Changes to a nanobody against a YqgF/RNase H-like protein

The target was a YqgF/RNase H-like domain-containing protein from Selenomonadales, or possibly one domain of it.

Target sequence: MRDLVIAIDPGREKCGIAVVHKQNGVLYKNIVSTSQLLEAVVLSSRHYQTSLVVLGSGTSSVKAREKLQAANPKLDVVIVDEYRTTDAARIRYWQENPPGGFKRFIPVTMLVPSVPVDDYAAVIIAEKYLYQVR

Starting nanobody, numbered sequentially along the chain: EVQLVESGGGLVQAGGSLGLSCSASGLIFSDFIMGWYRQAPGKQREFVARIFPNGGTNYADTVKGRFTISRDNAKNTVYLQMNSLKPEDTAVYYCSSFRFPPEEYWGQGTLVTVSS

Folding the sequences together gives this model.
């Protein structure tokens, strides 16, 4: 069943994680430390009953896949291209959290969110896989 | 030069139905994820529905089972069929478009008022 995925935006210090269902949308998203990534994936896999992991194609992705598969060989890890996923995550953040006050007159491409958006980047990665977004 | 133009808004009684459409020009429509957002007076804008180029759809929990998003790529148009309308569905409904590499456009909105 490929309708429910755990998506990961890998990073050196922090990772985005999201659980996304093709029809039900985002069930969970969070930002975790990179040292806690494996535990977060295992807990999410057990809780949401899915072994499909979609991993962004960052510089950390090869090592992250190896660690995940070594710790849980049942995980099916698929790599998805991360080209400009951070830019897309920022746009998605503003779509869901519209800027207030004077900032609403500034193009969102010129605004930087005041919080990390790694969780939204994980959502974008999930959607690229689930909906075959090119 | 890109334009998204919503239509179909209006006044409807609770329990009724209303269909919205959004016509797109100046873009390659089949490449875009199309969506609807809404903003009620005094509230933040919220997601309503999204349809992907391959036809996959998402819905906000508050509209699941009542609203249906669809697209007609030949007409460059996305639709939102709204059934079983409630007063809390009263809002300005905005059409949105998005694709990779990141490109985003918004319509000007169409007002839907649901009276009790």
């Amino acid at each position: 069943m490929r309708d429910l995925v755990i998506a990961i935006d890998p990073g050196r210090e922090k990772c985005g994680i999201a659980v996304v269902h093709k029809q039900n949308g985002v069930l969970y998203k969070n930002i975790v430390s990179t040292s806690q990534l494996l535990e977060a994936v295992v807990l999410s896999s057990r809780h949401y009953q899915t072994s499909l992991v979609v991993l962004g194609s960052g510089t950390s992705s090869v090592k992250a896949r190896e660690k995940l598969q070594a710790a849980n060989p049942k995980l099916d890890v698929v790599i998805v291209d991360e080209y400009r996923t951070t830019d897309a995550a920022r746009i998605r953040y503003w779509q869901e959290n519209p800027p207030g006050g004077f900032k609403r007159f500034i193009p969102v491409t010129m605004l930087v969110p005041s919080v990390p958006v790694d969780d939204y980047a994980a959502v974008i990665i999930a959607e690229k896989y689930l909906y075959q977004v090119r | 030069e890109v334009q998204l133009v919503e239509s179909g808004g209006g006044l409807v009684q609770a329990g009724g139905s209303l269909g919205l459409s959004c016509s797109a020009s100046g873009l390659i429509f089949s490449d875009f994820i199309m969506g609807w957002y809404r903003q009620a007076p005094g509230k933040q804008r919220e997601f309503v529905a999204r349809i992907f180029p391959n036809g996959g759809t998402n819905y906000a929990d508050t509209v699941k089972g009542r609203f249906t998003i669809s697209r007609d790529n030949a007409k460059n148009t996305v639709y939102l069929q709204m059934n079983s309308l409630k007063p809390e569905d009263t809002a300005v409904y905005y059409c949105s478009s998005f694709r990779f590499p990141p490109e985003e456009y918004w319509g000007q909105g169409t007002l839907v008022t649901v009276s009790s």

Nothing was tested at the bench; all structures and effects on binding are a model's predictions.

The first candidate combined Asn54→Asp in CDR2 with Phe100→Thr in CDR3 and was disfavored by the calculation relative to the start. Asn54 had hydrogen-bonded to the backbone of target Tyr131, while Phe100 had rested against target Ala88, Ile124, Lys128 and Val133. The variant could not be placed reliably. Threonine may be too small and polar for that patch, but the changes were not separated.

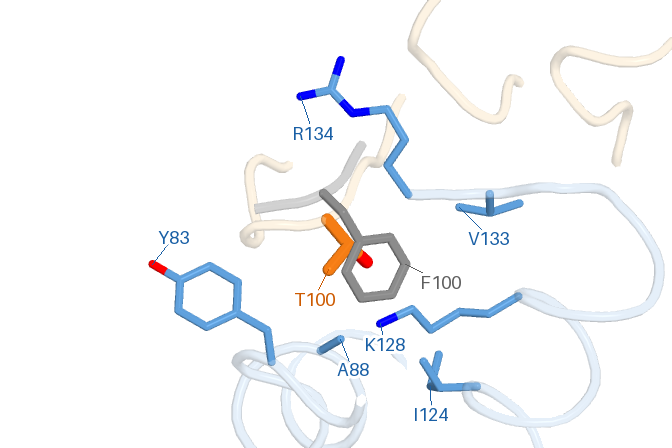
Phe100→Thr near target Ala88, Ile124, Lys128 and Val133, with the old side chain gray, the new one orange and target residues blue. Here and below, any dashes link polar atoms that lie close in one sampled model; the description keeps to bonds found in a majority of the models.

Phe52→Val with Phe98→Glu, again made on the starting design, was predicted to destabilize the complex. Phe52 had lain against target Glu127, Tyr131 and Val133, and Phe98 against target Ala88 and Ile91. No dependable structure emerged, though shrinking one side chain and putting a charge on a nonpolar helix face could both be costly.

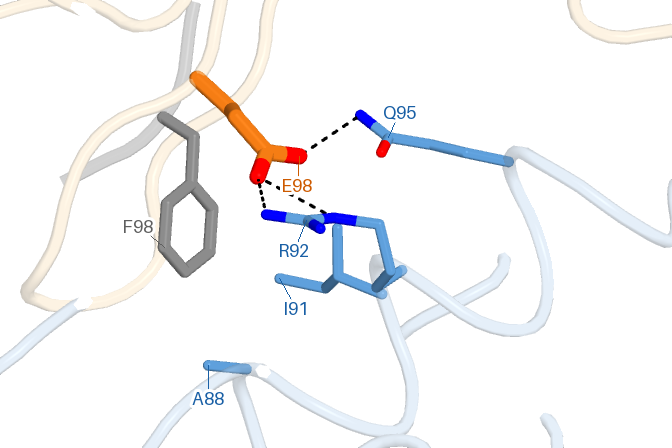
Phe98→Glu with target Ala88, Ile91, Arg92 and Gln95.

Asn58→Trp with Pro102→Val was expected to enhance affinity and became the incumbent. In CDR2, the tryptophan kept the asparagine's hydrogen bond to target Tyr131, added one to the backbone of target Lys22, and spread over target Val20, Gly25, Val26, Val123 and Glu127. In CDR3, valine kept the proline's contact with target Asp87 but traded Arg84 and Ala88 for the hydrophobic Ile91. The binder's Pro101 also gained a main-chain hydrogen bond with target Ala88. Either change could have supplied the benefit.

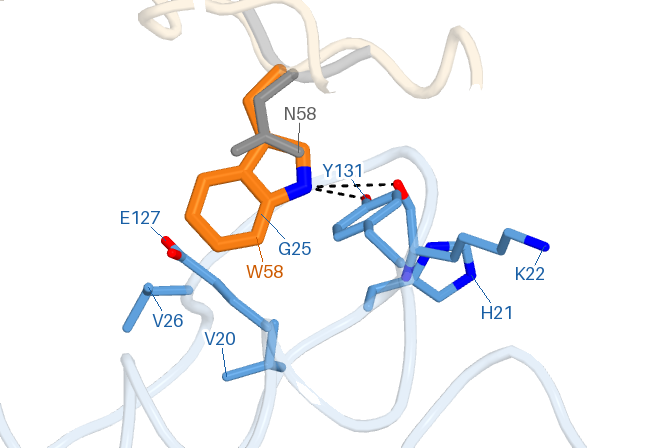
Asn58→Trp with target Val20, Lys22, Gly25, Val26, Glu127 and Tyr131.

Next came Asp31→Asn with the reversion Trp58→Asn, a pair the calculation favored, so both were carried forward. Residue 31, in CDR1, made no persistent target contact in either form. Position 58 gave up the tryptophan's broad footprint but still hydrogen-bonded to target Tyr131. Elsewhere, binder Tyr37 gained a hydrogen bond to target Gln95, and binder Phe100 reached target Tyr83. The contacts at the changed positions did not explain the gain.

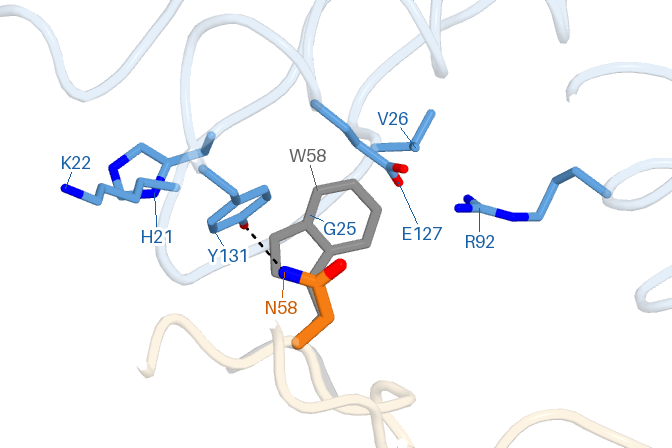
Trp58→Asn with target Lys22, Gly25, Val26, Glu127 and Tyr131.

Phe52→Arg, made alone, was predicted to destabilize the complex severely. The ring had covered target Glu127, Tyr131 and Val133, and the variant had no credible placement. Although arginine might have paired with the glutamate, this surface seemed to need a nonpolar ring more than a complementary charge.

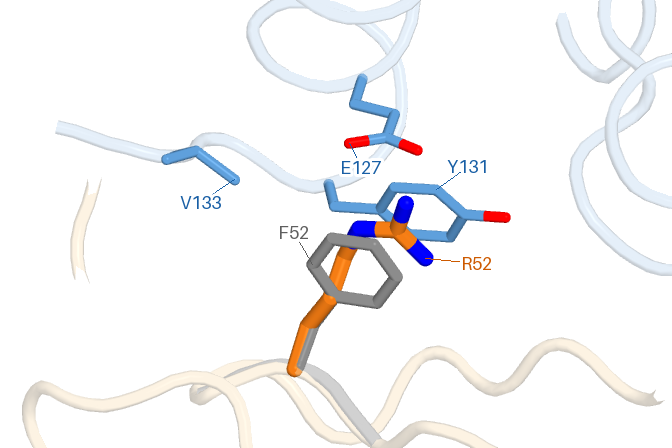
Phe52→Arg laid onto the earlier design's pose, with target Glu127, Tyr131 and Val133.

Glu104→Asn in CDR3 was predicted to stabilize the complex and gave the new incumbent. Glutamate had touched target Ile91 and hydrogen-bonded to target Gln95; asparagine lay against both without that bond. Removing a charge beside the isoleucine may have been worth more than the hydrogen bond.

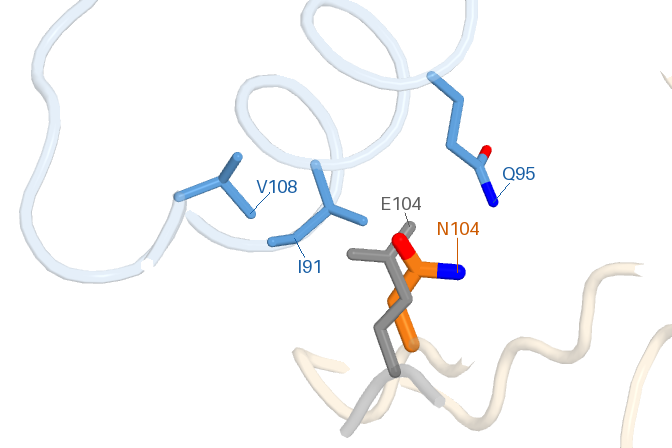
Glu104→Asn with target Ile91, Gln95 and Val108.

Ile33→Leu with Val102→Leu left the expected affinity essentially unchanged, and the incumbent stayed. Position 33, in CDR1, went from grazing target Val133 to grazing target Arg92. Leu102 met target Asp87 and Ile91 as valine had, while framework Lys64 lost its packing against target Asn24. Both swaps preserved aliphatic character, which probably explains the tolerance.

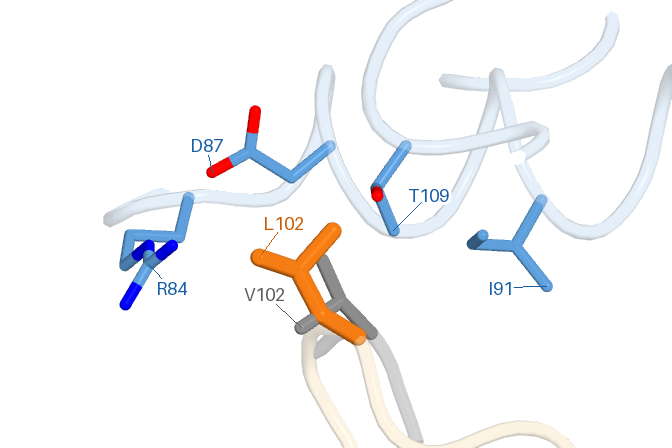
Val102→Leu with target Arg84, Asp87, Ile91 and Thr109.

Phe100→Trp together with Pro101→Val was strongly disfavored by the calculation. In the incumbent, Phe100 nestled among target Arg84, Thr85, Ala88, Ile124, Val133 and Arg134, while Pro101 touched target Arg84 and made the main-chain bond with Ala88. The variant's position was uncertain. The larger ring may not have fitted, or losing proline may have loosened the loop.

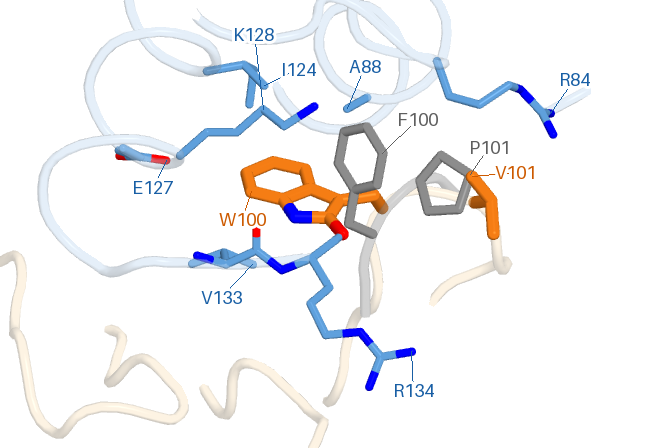
Phe100→Trp and Pro101→Val with target Arg84, Ala88, Ile124, Val133 and Arg134.

On its own, Val102→Phe was expected to reduce affinity. The ring lay against target Arg84, abandoning valine's contacts with target Asp87 and Ile91, which suggests it was too bulky for that spot on the helix.

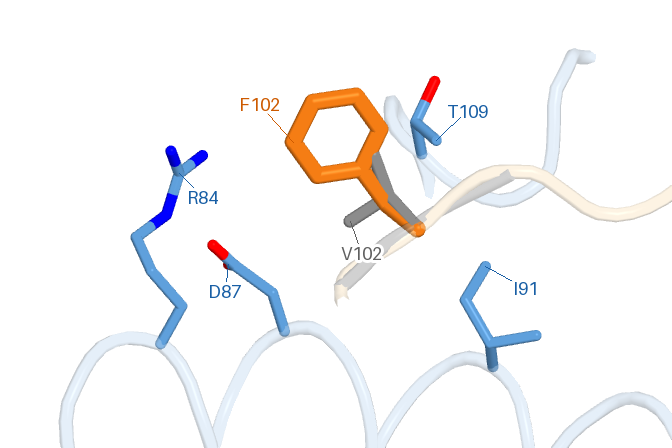
Val102→Phe with target Arg84, Asp87, Ile91 and Thr109.

For Phe100→Leu with Asn104→Glu, the prediction was a much less stable complex. No trustworthy arrangement was found to compare with the seating of Phe100 among target Ala88, Ile124 and Val133, or of Asn104 against target Ile91 and Gln95. Restoring glutamate undid an earlier gain, but previous designs had docked with it, so the lost ring probably contributed.

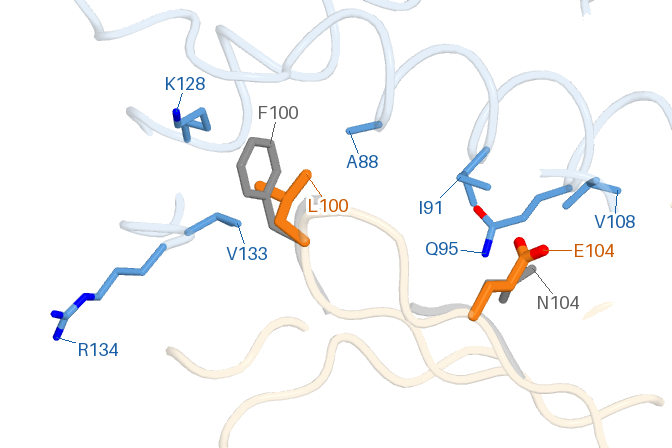
Phe100→Leu and Asn104→Glu laid onto the earlier design's pose, with target Ala88, Ile91, Gln95 and Val133.

The single change Phe98→Leu was expected to reduce affinity sharply. Where phenylalanine had pressed on target Ala88 and Ile91, leucine only brushed target Ile91 and Gln95. Further along CDR3, Phe100 lost target Arg84 and Thr85, and Pro101 lost its main-chain bond with target Ala88. The ring apparently helped to seat the whole loop, a job for which hydrophobicity alone was not enough.

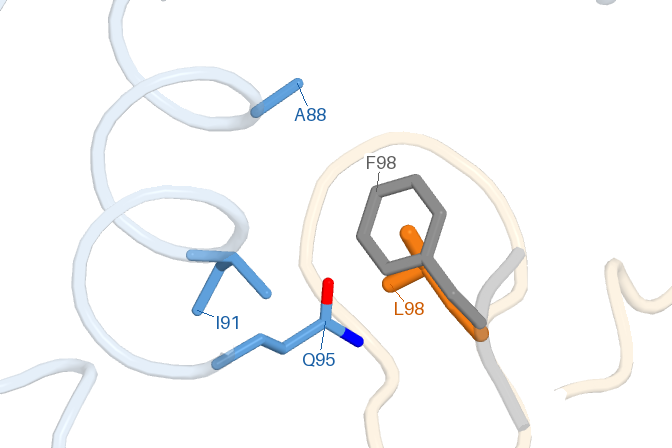
Phe98→Leu with target Ala88, Ile91 and Gln95.

A candidate carrying Ser96→Leu and Val102→Tyr was heavily disfavored by the calculation. Leucine made fuller contact with target Gln95 than serine had, and tyrosine left target Asp87 and Ile91 to lie against and hydrogen-bond to Arg84. Meanwhile binder Phe98 lost target Ala88, Phe100 lost target Arg134, and the Pro101 main-chain bond disappeared. The new contacts seemed to come at the expense of the loop's overall fit.

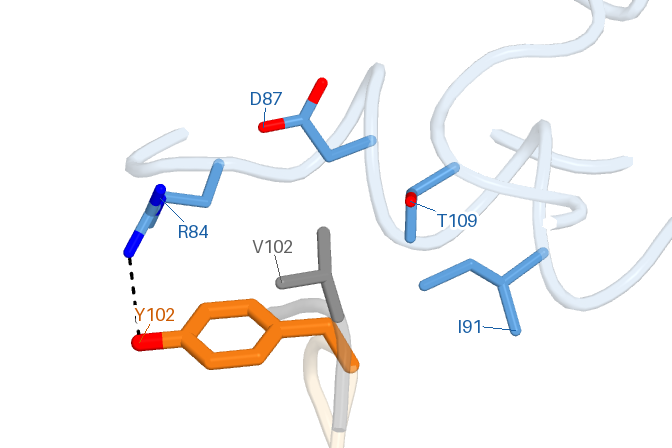
Val102→Tyr with target Arg84, Asp87, Ile91 and Thr109.

In CDR2, Arg50→Glu with Asn54→Arg was predicted to destabilize the complex greatly. Arg50 had sat against the like-charged target Arg92 but formed a salt bridge with target Glu96, and Asn54 had touched target Tyr131. The variant could not be docked with confidence. Reversing the charge may have replaced the salt bridge with repulsion, although Arg54 could also have been responsible.

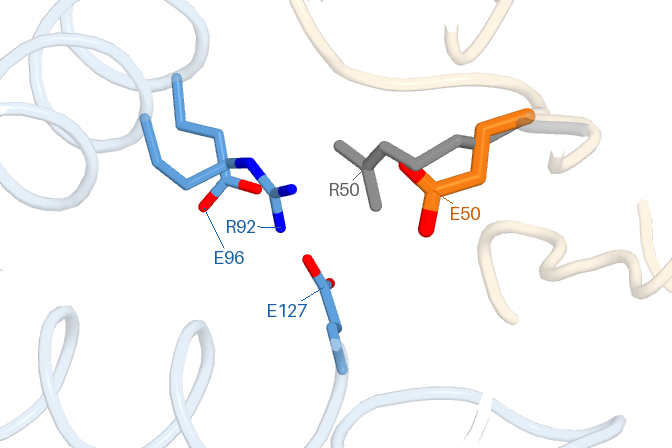
Arg50→Glu laid onto the earlier design's pose, with target Arg92, Glu96 and Glu127.

Pairing Arg50→Lys with Phe100→Leu brought a large reduction in expected affinity, and no reliable binding mode. Lysine kept the charge, though perhaps not the reach to target Glu96. Leu100 had now appeared in two severe losses, pointing to the missing ring beside target Ile124 and Val133 without isolating it.

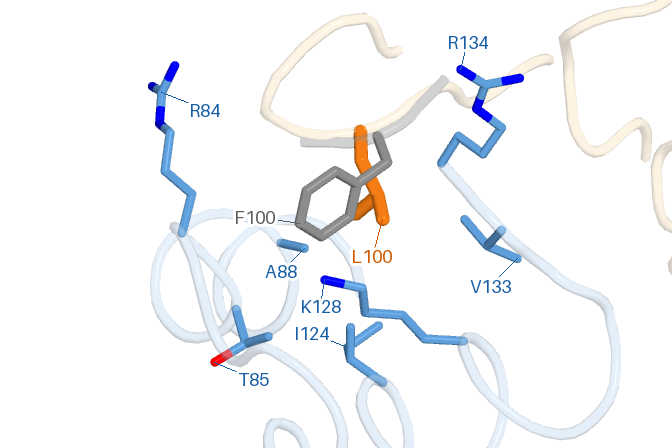
Phe100→Leu laid onto the earlier design's pose, with target Arg84, Thr85, Ala88, Ile124 and Val133.

Thr57→Phe in CDR2 was neither favored nor disfavored by the calculation and was not kept. Threonine had skimmed target Lys22, Gln23 and Tyr131. The ring settled on target Gln23 while binder Phe100 lost target Val133, so gain and loss may have cancelled.

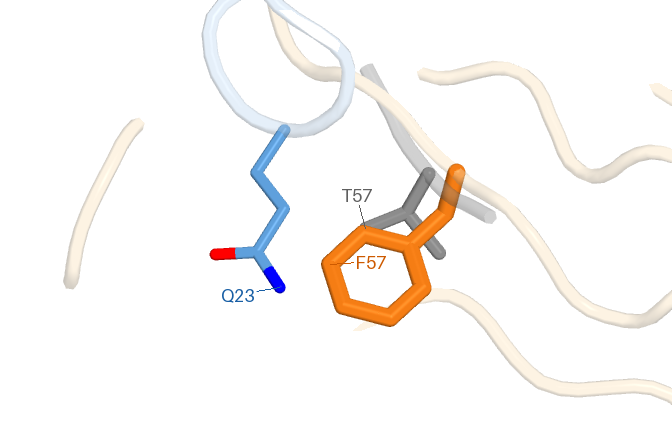
Thr57→Phe with target Gln23.

The best design overall was the incumbent established by Glu104→Asn, which also carried Asp31→Asn and Pro102→Val. It was predicted to form a far more stable complex than the start, with moderate confidence in the modelled interface.

Final sequence: EVQLVESGGGLVQAGGSLGLSCSASGLIFSNFIMGWYRQAPGKQREFVARIFPNGGTNYADTVKGRFTISRDNAKNTVYLQMNSLKPEDTAVYYCSSFRFPVENYWGQGTLVTVSS

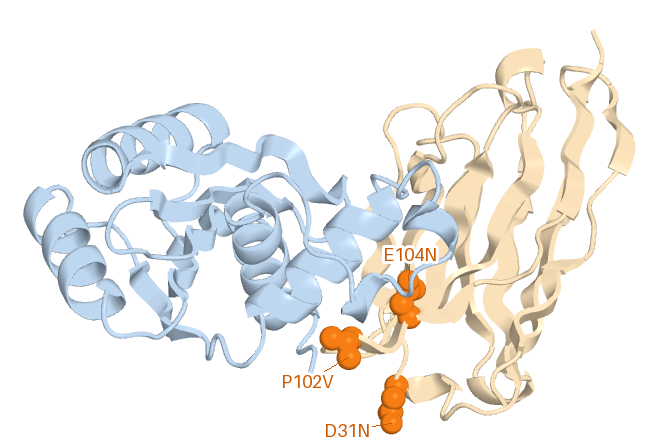
The whole final complex, with the target pale blue, the binder pale orange and side chains that differ from the start as orange spheres.

Against this target, the predictions favored a CDR3 seated on the helix bearing Ala88 and Ile91. That meant phenylalanine at binder position 98 and probably at 100, retention of the Pro101 main-chain bond, an aliphatic valine or leucine at 102, and neutral asparagine over glutamate at 104. In CDR2 they favored Phe52 against target Tyr131 and Val133. The best design also kept binder Asn54 and Asn58 at target Tyr131, binder Arg50 paired with target Glu96, and framework Tyr37 and Trp106 against target Gln95, though none of these was tested alone.

The predictions argued against leucine at binder position 98, arginine at 52 and aromatic rings at 102 and, from paired changes only, against replacing Phe100 or Arg50. Extra bulk at 57 or 58 offered no clear advantage, and preserving the fit of CDR3 appeared to matter more than enlarging the interface.